Nanobody design against UPF0102 protein ENI12_03475

This site on the bacterial UPF0102 protein ENI12_03475 mixes nonpolar side chains with acidic ones, so a binder must cover oily surface without stranding charges away from water. None of these binders has been made or tested; all structures and outcomes are computed.

Target: MKILGDRGEDAAVRFLKKKGCQIVKRNWRSQAGEVDIIAQDGETLVFVEVKSRGSGSYVSAAESVDARKQKRITRAALIYISSLKDPEGPPLVRFDVICVSGGLKPKVEEHIADAFAMDG

Starting nanobody: QVQLVESGGGLVRTGGSLRLSCAASGSVPRYSRLKWYRQAPGLQREWIATIWSKDVVLYASSVEGRFTGSRENEETVYLYLNNLEPEDTAVYYCEVTERRSPRAYWGQGTQVTVSS

Here is the predicted structure of the unmutated complex.
């Protein structure tokens, strides 16, 4: 079933593609957590969390991804990176947050590049 | 001017241990991670570990379980080499990459020699 969250993620994907990113993976799951979108931005592998503000929400993008969620995303990213088995080691890595409007036709409202670090 | 300095190399017997360090001299830009590489005579450079933080480290399979990386602070990173084998003989290099930039800085290397 294509739910409202899926439409927000679709909007984020279109936004990232317009910015020149290549979409590598969507809704990637690991034992440590999930990543909504994995994208390639030049030489940098970008792990993207998509957040919906919902009706009446005023929480900033930075406040919407708390420390517990950041740890889960970071650990999932490490598992993904390890699976690449790149002989030169892991690529450059970045964690982004994209906020989308709620409702039936979500739009990207905010993109915070490098929103948090790989601190685990 | 930024310089990375590796130290702690030396001659050690098979089964021995060493602690390598990578320290910055001068004003170091904030960097996203530090990588350790090694190069044995006649071979291509081999990635061995990447350290982002004290608790976030990734190792090559060739050294996993024997080598341990840790980051003490923004300026100093260690690589503990345990259960060394002659095949670990190499010059060990550290490399850092600036955050949000592809600019990289390299050290000059420290020699590790493991005798049988």
């Amino acid at each position: 079933m294509k739910i409202l969250g899926d439409r927000g993620e679709d909007a984020a994907v279109r936004f990232l593609k317009k910015k020149g990113c290549q979409i590598v993976k969507r809704n990637w799951r690991s034992q440590a957590g999930e990543v909504d979108i994995i994208a390639q931005d030049g030489e940098t592998l970008v792990f993207v969390e998509v957040k919906s503000r919902g009706s009446g929400s005023y929480v900033s993008a930075a406040e919407s991804v708390d420390a517990r969620k950041q740890k889960r995303i970071t650990r999932a990213a490490l598992i993904y990176i390890s699976s690449l088995k790149d002989p030169e080691g892991p690529p450059l890595v970045r964690f982004d947050v994209i906020c989308v409007s709620g409702g039936l036709k979500p739009k990207v409202e905010e993109h915070i590049a490098d929103a948090f670090a790989m601190d685990g | 001017q930024v310089q990375l300095v590796e130290s702690g190399g030396g001659l050690v017997r098979t089964g021995g241990s060493l602690r390598l360090s990578c320290a910055a001299s001068g004003s170091v830009p904030r960097y996203s991670r530090l990588k350790w590489y090694r190069q044995a005579p006649g071979l291509q450079r081999e990635w061995i570990a990447t350290i982002w933080s004290k608790d976030v480290v990734l190792y090559a399979s060739s050294v996993e379980g024997r080598f341990t990386g840790s980051r003490e602070n923004e300026e100093t990173v260690y690589l503990y080499l345990n259960n060394l084998e002659p095949e670990d003989t190499a010059v060990y290099y550290c490399e850092v990459t600036e955050r949000r930039s592809p600019r990289a800085y390299w050290g000059q290397g420290t020699q590790v020699t493991v005798s049988s």

Numbering is sequential along each chain, not by an antibody scheme. Mutations are always in the binder, and the residues they contact are the target's. Each mutant is built on and compared with the reference, the best design so far.

1. Tryptophan 52 to leucine and valine 56 to tryptophan, in CDR2, accompany arginine 99 to valine and arginine 100 to threonine, in CDR3. The original CDR2 pair covers Leu78, Pro90 and Met118; both arginines form salt bridges with Asp114. This mutant is predicted to be a far worse binder than the reference. No reliable pose emerges, and with both regions disturbed, the cause is unclear.

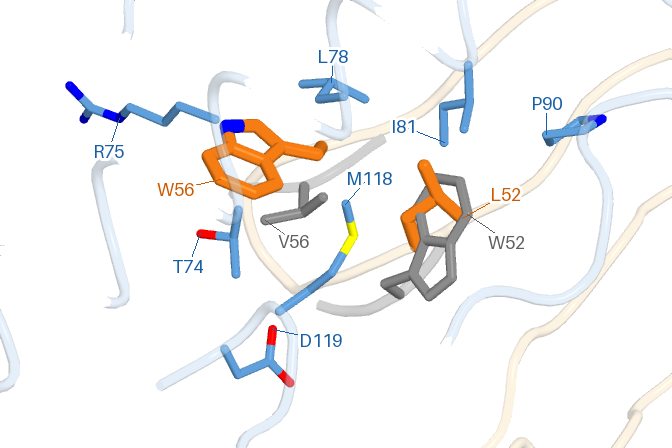
Tryptophan 52 to leucine and valine 56 to tryptophan near Leu78, Pro90 and Met118, with old side chains gray, new ones orange and target residues blue. Each close-up shows one of several predicted models, with close polar atoms joined by dashes; the text counts only contacts that most of the models share.

2. Consider arginine 33 to asparagine, at a CDR1 position that grazes Pro90, Pro91 and Leu92. Predicted binding stays about the same. Asparagine only brushes Leu92, apparently trading one marginal contact for another.

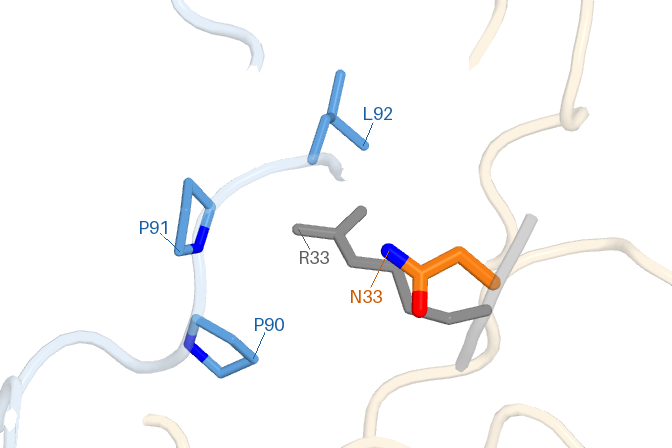
Arginine 33 to asparagine beside Pro90, Pro91 and Leu92.

3. Threonine 50 to tryptophan and tryptophan 52 to isoleucine alter two CDR2 residues resting on Pro90. In the screen, they are predicted to weaken binding greatly. The model cannot place the binder confidently, suggesting that bulk at 50 does not substitute for the ring at 52.

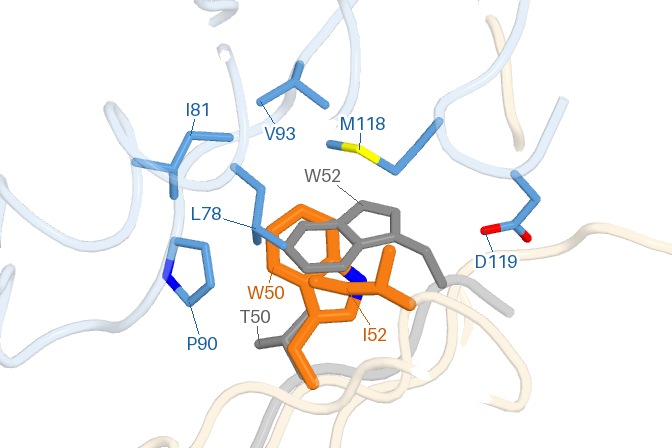
Threonine 50 to tryptophan and tryptophan 52 to isoleucine near Leu78, Pro90 and Met118.

4. Were the binder to take on tryptophan 52 to leucine and arginine 100 to tyrosine, replacing residues on the Pro90 patch and Asp114 respectively, the expected result would be a large loss of binding. The pose is again uncertain. Reduced nonpolar coverage and the missing salt bridge could both contribute.

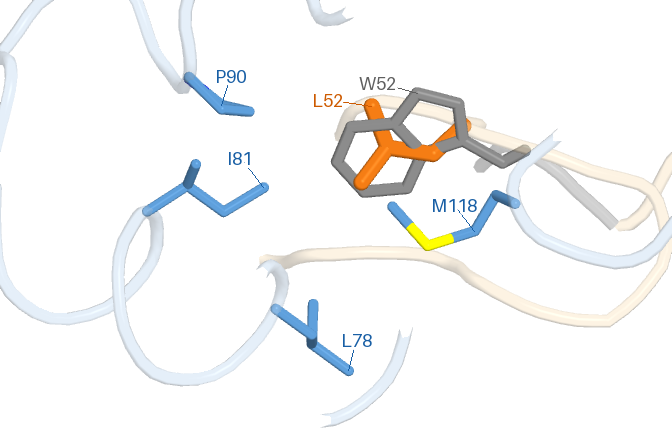
Tryptophan 52 to leucine near Leu78, Pro90 and Met118.

5. Tryptophan 52 to methionine, on that same patch, joins proline 102 to phenylalanine, at a CDR3 position without steady contact. The mutant is predicted to bind about as well as the reference. Methionine keeps Pro90 and Met118 and exchanges Leu78 for Val93, while phenylalanine reaches Leu92. These nonpolar gains may offset losses elsewhere, including a hydrogen bond from the binder's Lys35 to the Pro90 backbone.

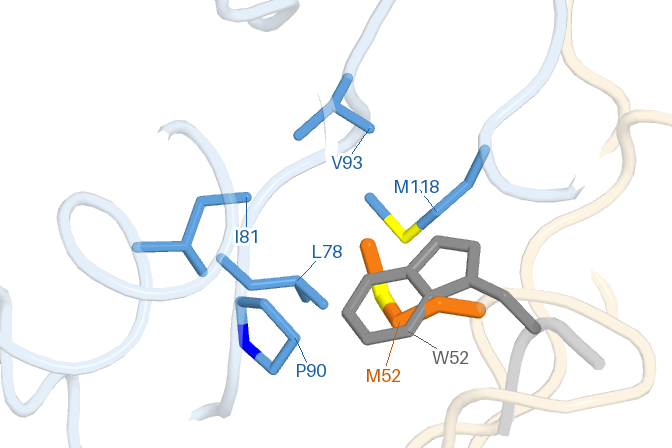
Tryptophan 52 to methionine among Leu78, Pro90, Val93 and Met118.

6. Consider arginine 100 to histidine, which replaces a salt-bridge partner of Asp114 and leaves modelled binding essentially unchanged. Histidine lies against Asp114 and hydrogen-bonds to it, so a full positive charge seems dispensable here.

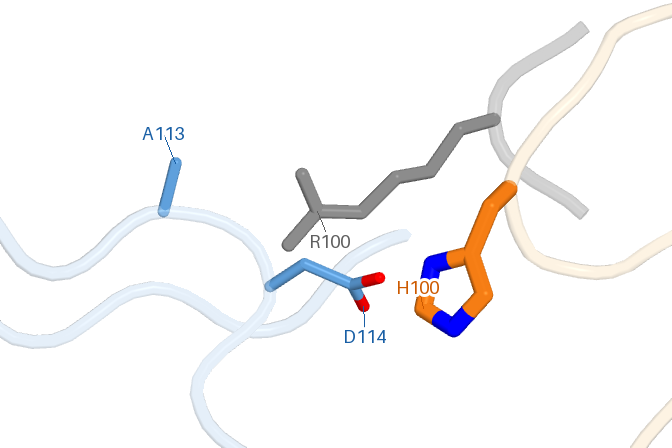
Arginine 100 to histidine beside Ala113 and Asp114.

7. Arginine 33 to valine, tryptophan 52 to serine, valine 56 to arginine and proline 102 to glycine come together. Of the old residues, 52 and 56 make the firm contacts, both reaching Leu78 and Met118. The screen predicts much weaker binding, with no dependable pose. Polar side chains plausibly suit this oily patch poorly.

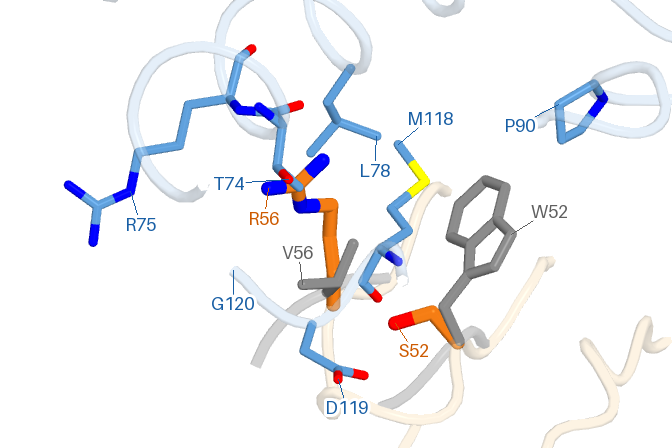
Tryptophan 52 to serine and valine 56 to arginine, laid onto the earlier design's pose near Leu78, Pro90 and Met118.

8. Were arginine 33 to glutamine to replace the residue skimming Pro90, Pro91 and Leu92, predicted binding would improve. Glutamine settles against Leu92, and the binder's Arg99 adds packing on Asp114. Uncharged and longer than asparagine, glutamine may have the right reach. This mutant becomes the reference.

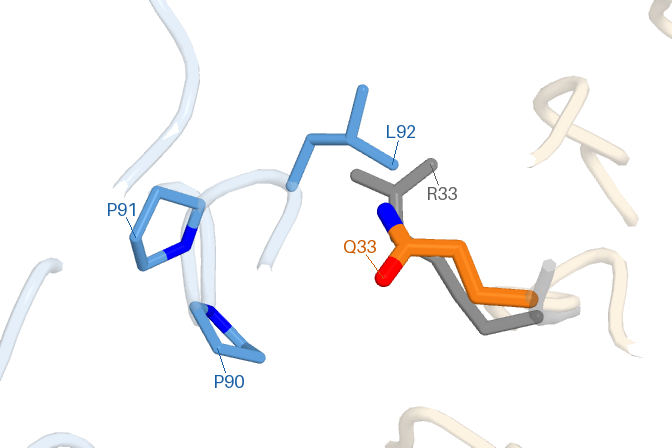
Arginine 33 to glutamine beside Pro90, Pro91 and Leu92.

9. Proline 102 to glycine removes a residue that now grazes Glu43. The mutant is computed to be about as good a binder as the reference. Glycine makes no steady contact, consistent with a peripheral position, although the binder's Trp52 slips off Ile81.

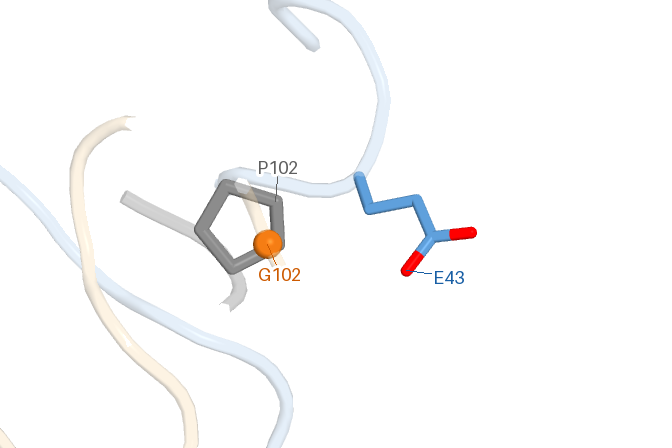
Proline 102 to glycine near Glu43.

10. Consider tyrosine 31 to serine, which removes a CDR1 ring resting on Ala117 and has little predicted effect on binding. Serine merely brushes Asp114, so the ring's contact probably contributes little.

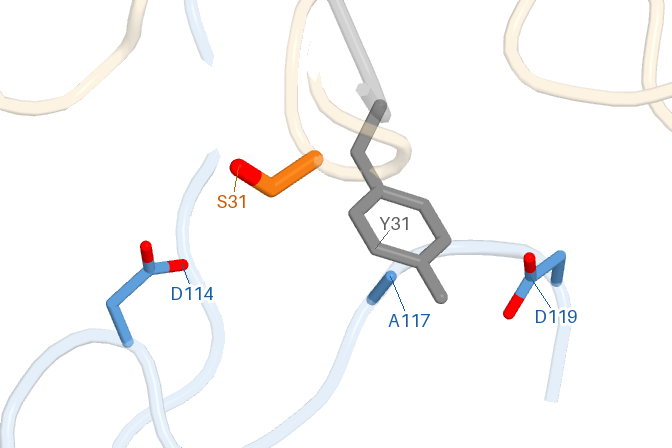
Tyrosine 31 to serine near Asp114 and Ala117.

11. Valine 56 to leucine accompanies arginine 99 to asparagine, arginine 100 to tyrosine and serine 101 to arginine. The old residues respectively touch Leu78, Met118 and Asp119; grip Asp114, Phe116 and Ala117; pair with Asp114; and graze Leu92. The screen predicts weaker binding. Leucine leaves Leu78 for Gly120, asparagine and tyrosine hydrogen-bond to Asp114 and the Ala113 backbone respectively, and the new arginine finds no partner. These bonds may not repay two lost salt bridges.

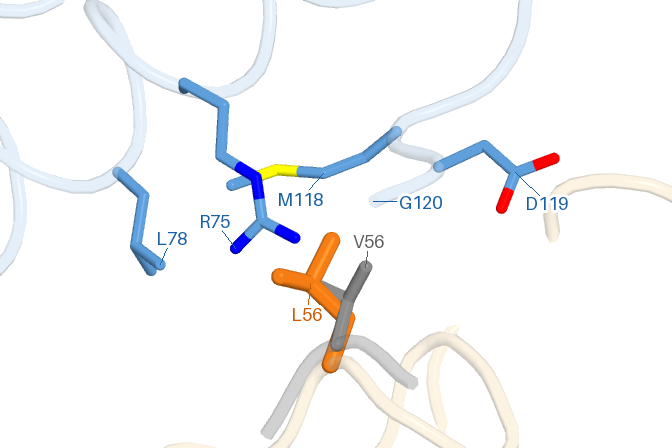
Valine 56 to leucine near Leu78, Met118, Asp119 and Gly120.

12. Tyrosine 31 to serine, at the Ala117 contact, joins leucine 58 to tyrosine, where CDR2 spans Leu78, Ile81, Ser82 and Pro90. Were the binder to take on both, a loss of binding would be expected. Serine makes no steady contact, and the new tyrosine keeps only Ser82 and Pro90. Since serine alone is tolerated, poorer fit against the target's helix at 58 is the likelier cause.

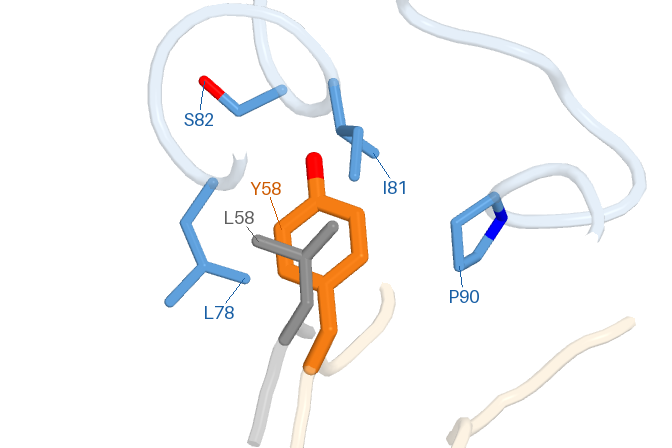
Leucine 58 to tyrosine beside Leu78, Ile81, Ser82 and Pro90.

13. Tryptophan 52 to phenylalanine comes with threonine 97 to serine, arginine 99 to valine and arginine 100 to leucine. Tryptophan covers Leu78, Ile81, Pro90 and Met118, threonine touches Leu92, and both arginines pair with Asp114. This mutant is predicted to bind better than the reference, and replaces it. Phenylalanine exchanges Leu78 for Val93, and serine keeps Leu92. Valine and leucine lie against Arg94 and Asp114, with valine also reaching Leu92. Nonpolar packing may suit the neighborhood of Arg94 better than added positive charge, though no mutation can be credited individually.

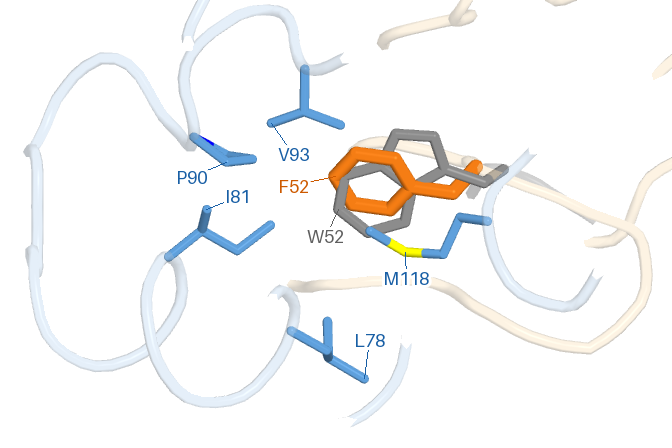
Tryptophan 52 to phenylalanine among Leu78, Ile81, Pro90, Val93 and Met118.

14. Consider proline 29 to leucine, arginine 30 to serine and tyrosine 31 to asparagine in CDR1, plus leucine 58 to tyrosine. Proline has no steady contact, arginine bonds to the Asp114 backbone, tyrosine covers Asp114, Phe116 and Ala117, and leucine touches Leu78, Ile81 and Pro90. Modelled binding worsens. The new CDR1 residues scarcely meet the target, and the binder's Tyr58 hydrogen-bonds to Ser82 but abandons Leu78 and Ile81. Either loss could be responsible.

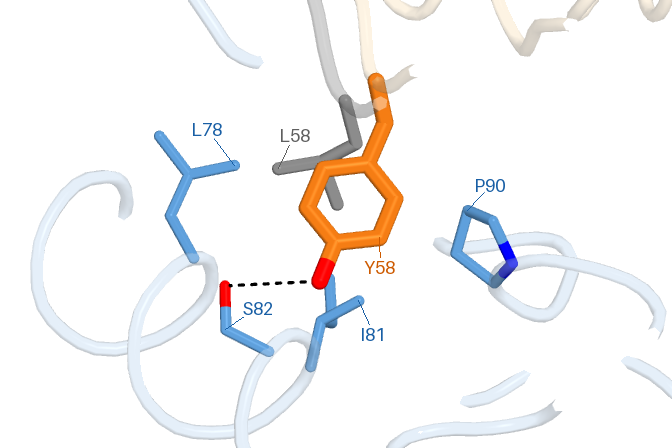
Leucine 58 to tyrosine near Leu78, Ile81, Ser82 and Pro90.

15. Phenylalanine 52 to leucine and leucine 100 to glutamine replace a ring touching Ile81, Pro90, Val93 and Met118 and a side chain on Arg94 and Asp114. In the screen, predicted binding weakens. The new leucine retains only Met118, while glutamine hydrogen-bonds to Asp114 but leaves Arg94. Leucine seems too small to span the patch.

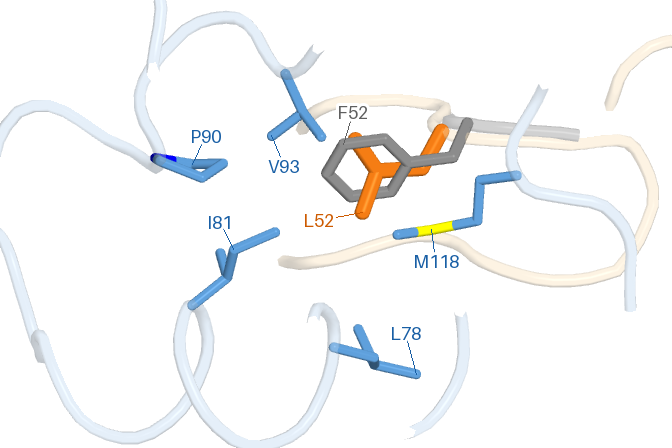
Phenylalanine 52 to leucine near Ile81, Pro90, Val93 and Met118.

16. Phenylalanine 52 to valine, serine 53 to tyrosine, valine 56 to methionine and leucine 100 to asparagine alter the central ring, a light touch on Met118 and Asp119, and packing on Leu78, Met118, Arg94 and Asp114. Were the binder to take on all four, expected binding would fall sharply. No trustworthy pose remains; shrinking residue 52 is a plausible contributor.

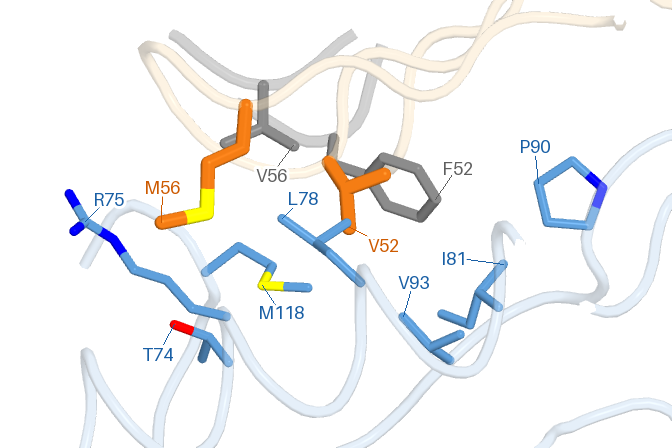
Phenylalanine 52 to valine and valine 56 to methionine near Leu78, Pro90, Val93 and Met118.

17. Tyrosine 31 to methionine and valine 56 to glycine replace contacts with Asp114, Phe116 and Ala117, and with Leu78 and Met118, respectively. The mutant is predicted to be a better binder and becomes the reference. Neither new residue makes firm contact, but the binder's Arg30 gains Ala117, its Gln33 gains Val93 and its Phe52 gains Leu78. Removing bulk may let these neighbors settle closer.

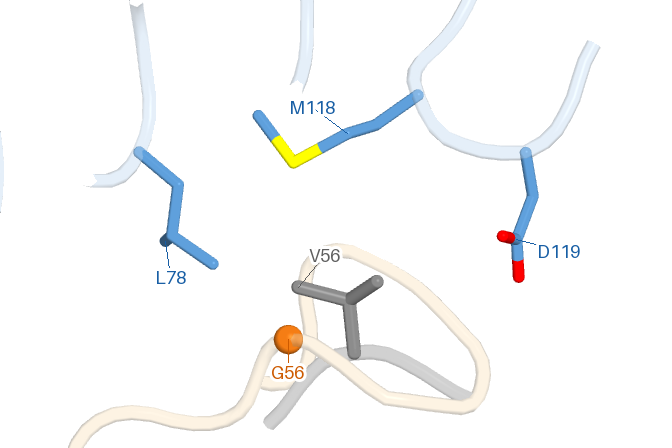
Valine 56 to glycine near Leu78, Met118 and Asp119.

Mutant 17 is the best overall, carrying the mutations of mutants 8 and 13 along with its own. It has a confidently modelled interface and is predicted to bind far better than the starting nanobody.

Final nanobody: QVQLVESGGGLVRTGGSLRLSCAASGSVPRMSQLKWYRQAPGLQREWIATIFSKDGVLYASSVEGRFTGSRENEETVYLYLNNLEPEDTAVYYCEVSEVLSPRAYWGQGTQVTVSS

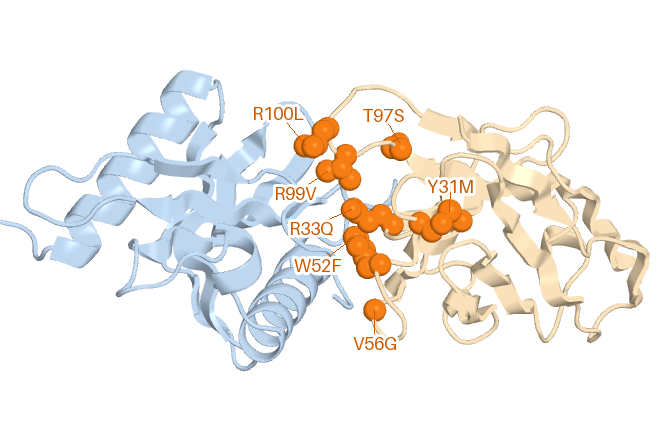
The final complex, with the target pale blue, the binder pale orange and side chains that differ from the start as orange spheres.

The predictions favor broad nonpolar coverage of the target's Leu78, Ile81, Pro90, Val93 and Met118. On the binder, this means an aromatic ring at 52, supported by Leu58, Trp47 and Thr50, although methionine at 52 is tolerated in one combination. They also favor glutamine at 33, which in the final model hydrogen-bonds to the Val93 backbone, and, as part of a combined change, aliphatic residues at 99 and 100 against Arg94 and Asp114. The target's acids still find partners: the binder's Arg30 pairs with Asp114, and its framework Arg71 with Asp119.

The predictions argue against leucine, isoleucine, valine or serine at 52, tyrosine at 58, and enlarging residue 56, though each appears only alongside other mutations. Binder positions 31 and 102 seem more forgiving, and an extra hydrogen bond seems a poor trade for lost nonpolar packing.